# Nanobody substitutions against a Brevibacterium polyketide cyclase

Target, a polyketide cyclase from Brevibacterium: MTRTAPRRHRFVSQWQIPAETHRCWQALCAVDGWPAWWPGMREAHLFAATGTAAPNTRARVVVGSPLGFRLDLLLRLTSATAPHTAKLAVSGDLTGTGTWRAAPDGSGTQMTFEWLVGSRRIAVNACSPLAGWAHRHVMAAGERGLDAHLSPGPPSGRC

Starting nanobody, numbered sequentially rather than by an antibody scheme: QVQLVETGGGLVQAGGSLRLSCAASGNISNALQLGWYRQAPGKQRELVAAIINGDILKYADSVQGRFTISRDNAKNAVYLQMNSLTPEDTAVYFCNAFLFDEDDEDELHLYWGQGTQVTVSS

Backbone model:
Amino acid sequence: MTRTAPRRHRFVSQWQIPAETHRCWQALCAVDGWPAWWPGMREAHLFAATGTAAPNTRARVVVGSPLGFRLDLLLRLTSATAPHTAKLAVSGDLTGTGTWRAAPDGSGTQMTFEWLVGSRRIAVNACSPLAGWAHRHVMAAGERGLDAHLSPGPPSGRC
Amino acid sequence: QVQLVETGGGLVQAGGSLRLSCAASGNISNALQLGWYRQAPGKQRELVAAIINGDILKYADSVQGRFTISRDNAKNAVYLQMNSLTPEDTAVYFCNAFLFDEDDEDELHLYWGQGTQVTVSS
Repeated sequence: MTRTAPRRHRFVSQWQIPAETHRCWQALCAVDGWPAWWPGMREAHLFAATGTAAPNTRARVVVGSPLGFRLDLLLRLTSATAPHTAKLAVSGDLTGTGTWRAAPDGSGTQMTFEWLVGSRRIAVNACSPLAGWAHRHVMAAGERGLDAHLSPGPPSGRC
Repeated sequence: QVQLVETGGGLVQAGGSLRLSCAASGNISNALQLGWYRQAPGKQRELVAAIINGDILKYADSVQGRFTISRDNAKNAVYLQMNSLTPEDTAVYFCNAFLFDEDDEDELHLYWGQGTQVTVSS
């Protein structure tokens, strides 16, 4: 086999969520539910019973890029220590690895996502100068979405 | 390399039934997932039913209790029995498979059929 890995770029995002760390962990393990709170997460499917976080559990996600194209990704959980760490292998339109870490921060949770990924798609690589911005856009939307998802619901007009 | 071919679509009145079949040109007995997706006009493709790891069954909420996914390893085929059909079930239905790469367990190959039209008239 002479296939070489694509060049990888490192992306780091930090989230501050005013929710307890176990709740953050549970929301992230509920992959089938991601599109309901994560704008840009067009599709998400966990290949296991809901909420499973065992090694080698796989999920497919489709991310709508702010640059107008979609990224079809396969995620495989390579290790996890609930509720603080998870490591992922990434394949599909991006290839590489992801790491998630979380720690309590006051009454909330500080999280760090670290992605080391590349692509063989010409269109994605042609947008490399904007990749940092696109990544930050998707992740910022996720932070706001998770915050809203884990907060008490907005008033429905009945208090 | 696997090719998936759907059959069994057509026009049916509301309340009726259809059975979709998906024949594979290659072995699908060890797939991570075998499933059926559908796409209605103007909507995104959605999961309808799946068999995961050979034994975990998932269904969309809108079809739970009405649709049944099954497989026949001897015939290398996947089926979707659709009962109590409504006009909201009108869509193109796609067979789908996720198969592990022969040499790399971190690589999955995604295969789609060409789709079969299901139309449910009121």

All structures and changes in binding here are predictions, not measurements.

## Step 1: p.Leu108Gly

Problem: The binder's Leu108, in CDR3, rests against the target's Leu74. Would glycine likely compromise the binder's hold?

Solution: Yes, a weaker hold is predicted, and the starting design remains the incumbent. No reliable pose emerges. In this setting, the lost hydrophobic contact may matter.

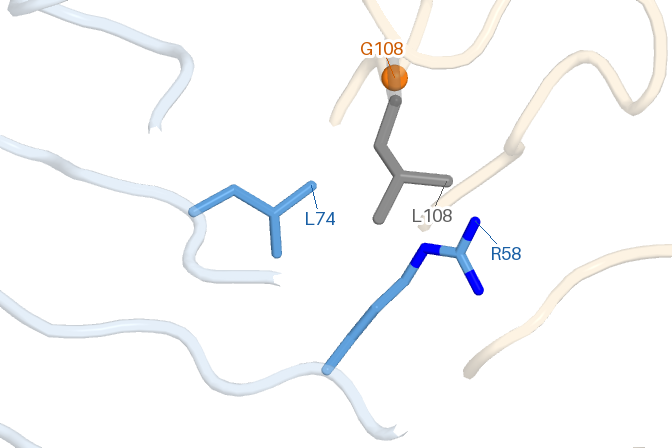
p.Leu108Gly overlaid on the earlier pose near target Arg58 and Leu74, with the old side chain gray, the new orange and target residues blue. Here and below, any dashes link polar atoms that lie close in one sampled model; the text follows the consensus of the predictions, so the two can differ.

## Step 2: p.Lys58Ile

Problem: In CDR2, Lys58 forms a salt bridge with target Asp32 and hydrogen-bonds to the target backbone at Leu46 and Ala48. Tag the isoleucine variant's predicted binding: better, worse or tie.

Solution: Worse, so the incumbent stays. The binder cannot be placed confidently, plausibly because isoleucine offers neither charge nor a side-chain hydrogen-bond donor.

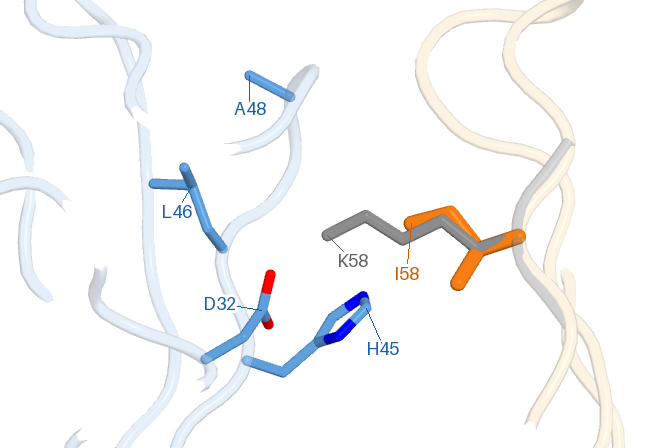
p.Lys58Ile overlaid on the earlier pose near target Asp32, His45, Leu46 and Ala48.

## Step 3: p.Phe98Val

Problem: Phe98 of CDR3 lies against target Phe47 and Arg60. Is valine a predicted upgrade over the incumbent?

Solution: Yes, and it carries forward. Valine still touches Phe47, while the binder's Leu110 now reaches Arg60. A smaller hydrophobic residue may let its neighbors settle closer.

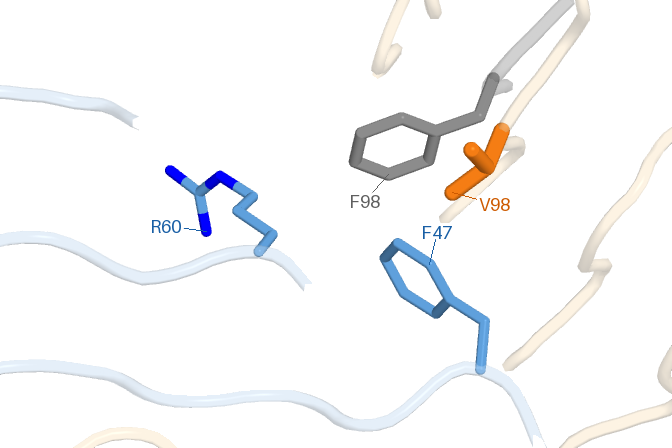
p.Phe98Val with target Phe47 and Arg60.

## Step 4: p.Gln33Phe and p.Leu108Ile

Problem: Gln33 of CDR1 touches target Phe47, and Leu108 now touches target Phe47 and Leu74. Say whether these substitutions compromise predicted binding.

Solution: They strengthen it greatly, giving a new incumbent. Phe33 meets target His45 and Phe47, and Ile108 meets target Arg58 and Leu74. The pose shifts, with framework Tyr37 trading its hydrogen bond to target His45 for bonds to Glu43 and Arg60. Aromatic packing may help, but neither substitution is tested alone.

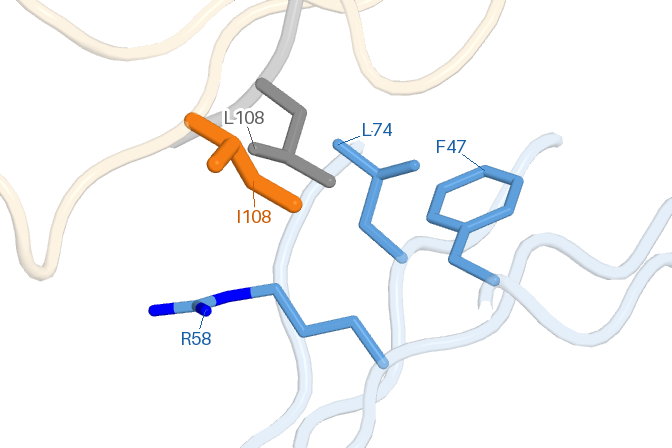
p.Leu108Ile with target Phe47, Arg58 and Leu74.

## Step 5: p.Ile52His

Problem: Ile52 of CDR2 sits against target His45 and Phe47. Would histidine likely loosen the hold?

Solution: Yes, the predicted loss is large, and the incumbent stays. No dependable pose forms. A flat, polar ring may fit poorly where isoleucine packs.

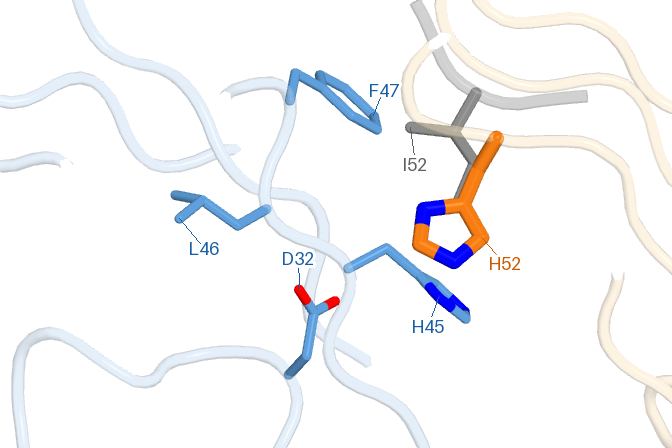
p.Ile52His with target Asp32, His45, Leu46 and Phe47.

## Step 6: p.Ile56Tyr

Problem: Ile56 of CDR2 only grazes target Ala48. Classify the tyrosine variant's predicted binding as better, worse or tied.

Solution: Far worse, so it is dropped. Its placement is uncertain, and the faint original contact does not explain so large a loss.

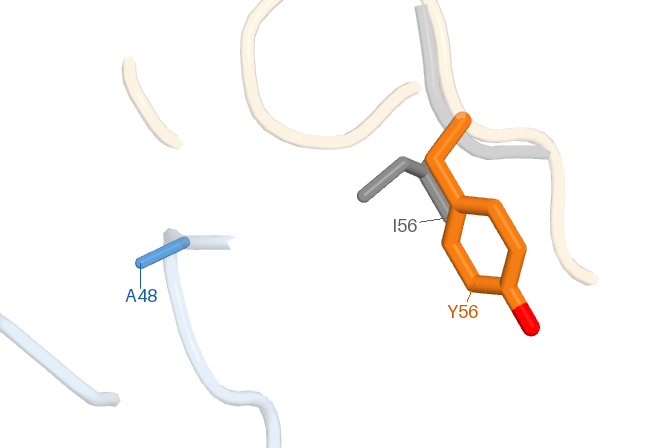
p.Ile56Tyr overlaid on the earlier pose near target Ala48.

## Step 7: p.Asn96Trp

Problem: Asn96 of CDR3 hydrogen-bonds to target Arg60. Is tryptophan a predicted upgrade?

Solution: No, it is a steep downgrade, and Asn96 stays. No trustworthy pose results. Tryptophan lacks asparagine's hydrogen-bond acceptor and may be too bulky.

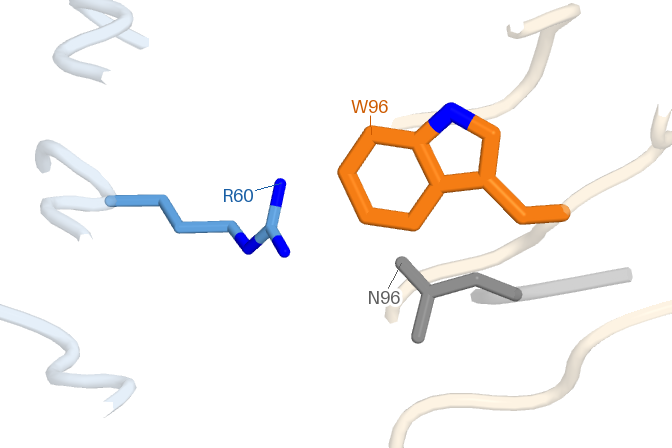
p.Asn96Trp with target Arg60.

## Step 8: p.Ile108Gly

Problem: The binder's Ile108 contacts target Arg58 and Leu74. Say whether glycine compromises predicted binding.

Solution: It strengthens it and joins the incumbent. The backbone of Gly108 hydrogen-bonds to target Ser91, and that of the binder's Glu105 to target Arg76. Binder Leu32 and Val98 gain packing on target Arg58 and Arg60, respectively. Glycine fares worse in step 1, so its flexibility may pay only with Phe33, Val98 or the shifted pose.

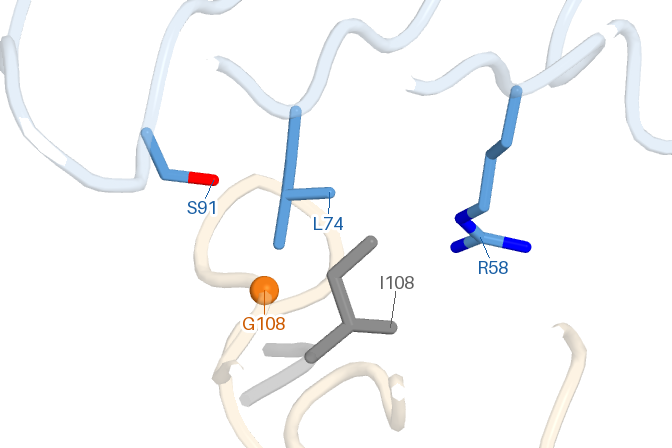
p.Ile108Gly with target Arg58, Leu74 and Ser91.

## Step 9: p.Asp106Ala and p.Leu110Lys

Problem: In CDR3, Asp106 forms a salt bridge with target Arg76, touches Ala89 and bonds through its backbone to Ser91. Leu110 covers target Arg60, Asp72 and Leu74. Would these substitutions likely compromise the hold?

Solution: Yes, a weaker hold is expected, and neither is kept. Ala106 makes no lasting contact, and binder Glu105 loses its backbone bond to Arg76. Lys110 gains a salt bridge with Asp72 but leaves Arg60 and Leu74. The losses may outweigh the new charge pair, though neither substitution can be singled out.

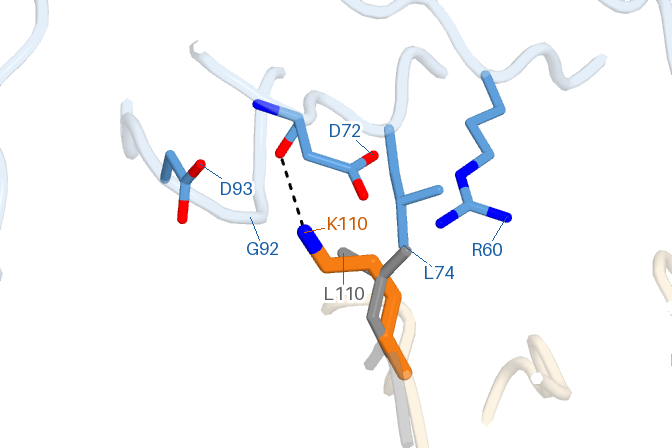
p.Leu110Lys with target Arg60, Asp72 and Leu74.

## Step 10: p.Asn53Ser and p.Leu110Ile

Problem: Asn53 of CDR2 brushes the target loop from Phe47 to Ala49, while Leu110 contacts target Arg60, Asp72 and Leu74. Tag the pair's predicted binding: better, worse or tie.

Solution: Roughly a tie, so the incumbent stays. Ser53 remains peripheral, and Ile110 keeps Asp72 and Leu74 while losing Arg60. Both changes largely preserve the chemistry, which may explain the tolerance.

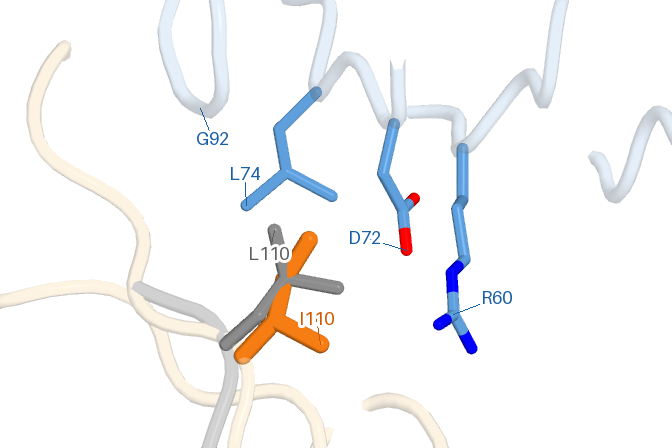
p.Leu110Ile with target Arg60, Asp72 and Leu74.

## Step 11: p.Lys58Arg

Problem: The binder's Lys58 now pairs with target Asp32, and both touches and hydrogen-bonds to target His45. Is arginine a predicted upgrade?

Solution: No, it is a sideways move, and lysine stays. Arginine keeps these contacts and adds a bond to the target's Ala44 backbone. Read with step 2, this suggests that a positively charged donor is what counts.

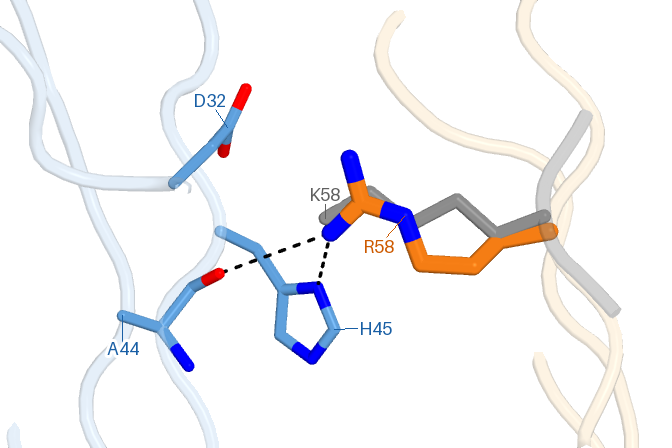
p.Lys58Arg with target Asp32, Ala44 and His45.

## Step 12: p.Glu105Val

Problem: Glu105 of CDR3 bonds through its backbone to target Arg58 and Arg76, and packs against Arg76 in a salt bridge. Say whether valine compromises predicted binding.

Solution: No, it is about intact, and the incumbent stays. Only the backbone bond to Arg58 survives, so this salt bridge apparently contributes little.

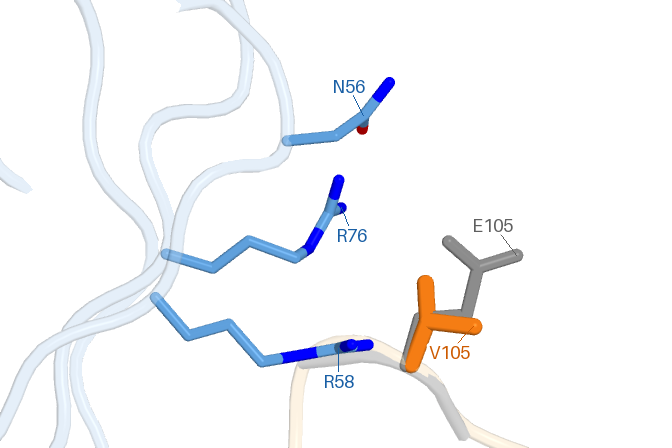
p.Glu105Val with target Asn56, Arg58 and Arg76.

## Step 13: p.Phe100Lys

Problem: Phe100 of CDR3 leans on target Arg58. Would lysine likely weaken the hold?

Solution: Yes, the predicted drop is severe, and Phe100 stays. Lysine still touches Arg58 but brings like charges together, and binder Ile52, Val98 and Leu110 each lose some packing. Repulsion probably replaces a favorable contact between ring and cation.

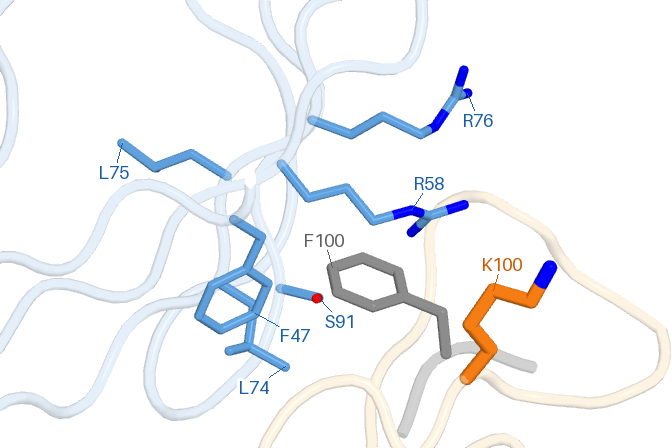
p.Phe100Lys with target Phe47, Arg58, Leu74 and Arg76.

## Step 14: p.Ile52Val and p.Val98Arg

Problem: The binder's Ile52 contacts target His45 and Phe47, and Val98 contacts target Phe47, Arg60 and Leu74. Rate the pair's predicted binding as better, worse or tied.

Solution: Far worse, with no convincing pose, so both are dropped. Arg98 could repel Arg60, and the shorter Val52 could loosen packing, but their effects cannot be separated.

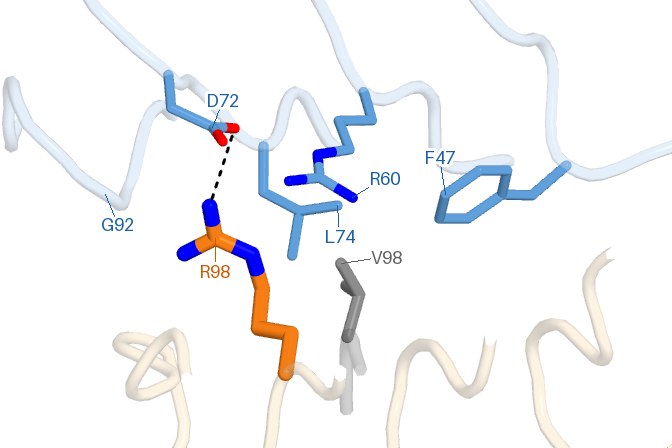
p.Val98Arg with target Phe47, Arg60, Asp72 and Leu74.

## Step 15: p.Leu32Trp and p.Glu107His

Problem: Leu32 of CDR1 touches target Phe47 and Arg58, while Glu107 of CDR3 skims target Ser91. Is this pair a predicted upgrade?

Solution: No, it comes out about level, and the incumbent stays. Trp32 keeps the same partners and His107 remains marginal, suggesting that the added bulk fits but offers little.

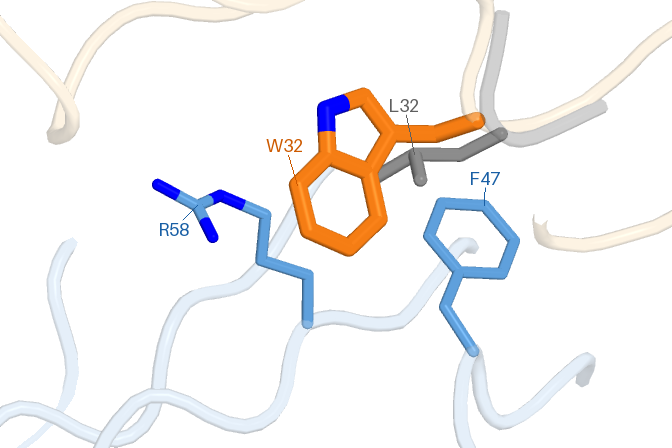
p.Leu32Trp with target Phe47 and Arg58.

## Step 16: p.Leu32Asp and p.Asp106Gln

Problem: The binder's Leu32 touches target Phe47 and Arg58. Its Asp106 pairs with target Arg76 and contacts Ala89 and Ser91. Say whether these substitutions compromise predicted binding.

Solution: They strengthen it, and both are kept. The binder's new Asp32 retains Phe47 and forms a salt bridge with Arg58. Gln106 hydrogen-bonds to target Asn56 and Arg58 and, through its backbone, to Arg76. This polar network may outweigh the Arg76 salt bridges lost from binder positions 105 and 106, though neither substitution earns sole credit.

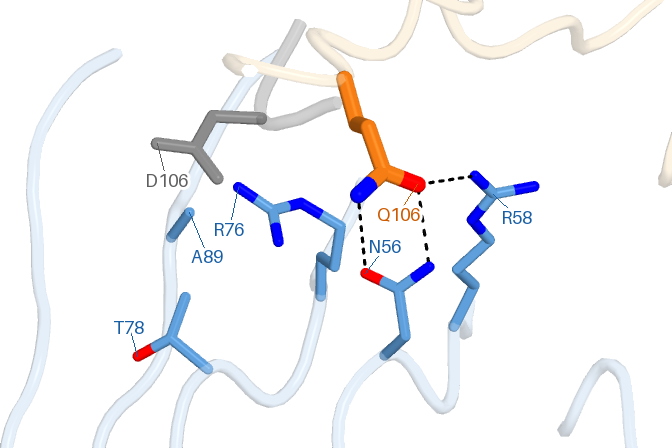
p.Asp106Gln with target Asn56, Arg58, Arg76 and Ala89.

## The resulting design

The best design carries p.Leu32Asp, p.Gln33Phe, p.Phe98Val, p.Asp106Gln and p.Leu108Gly. Its interface is modelled confidently, and it is predicted to bind far better than the start.

Final sequence: QVQLVETGGGLVQAGGSLRLSCAASGNISNADFLGWYRQAPGKQRELVAAIINGDILKYADSVQGRFTISRDNAKNAVYLQMNSLTPEDTAVYFCNAVLFDEDDEQEGHLYWGQGTQVTVSS

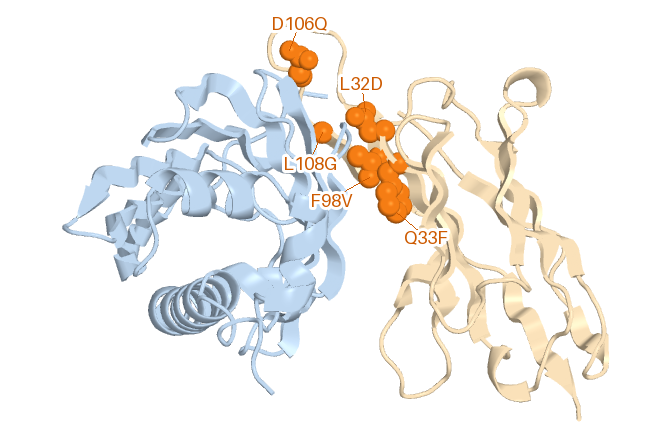
The final complex, with the target pale blue, the binder pale orange and side chains that differ from the start as orange spheres.

## What this target wants

The predictions favor hydrophobic cover for the target's loop residue Phe47 and nearby His45, supplied by binder Phe33 and Ile52, with compact Val98 spanning Phe47, Arg60 and Leu74. Binder position 58 prefers lysine or arginine facing target Asp32.

Along the target's arginine-rich strands, the favored partners are aromatic, acidic or neutral polar: binder Phe100, Asp32 and Gln106 at Arg58, and Tyr37 and Asn96 at Arg60. In this pose, glycine suits binder position 108, bonding to target Ser91, while leucine or isoleucine at 110 covers target Leu74.

The predictions argue against positive charge beside the target's arginines, against removing the charge at binder position 58, and against histidine at 52, tyrosine at 56 or tryptophan at 96.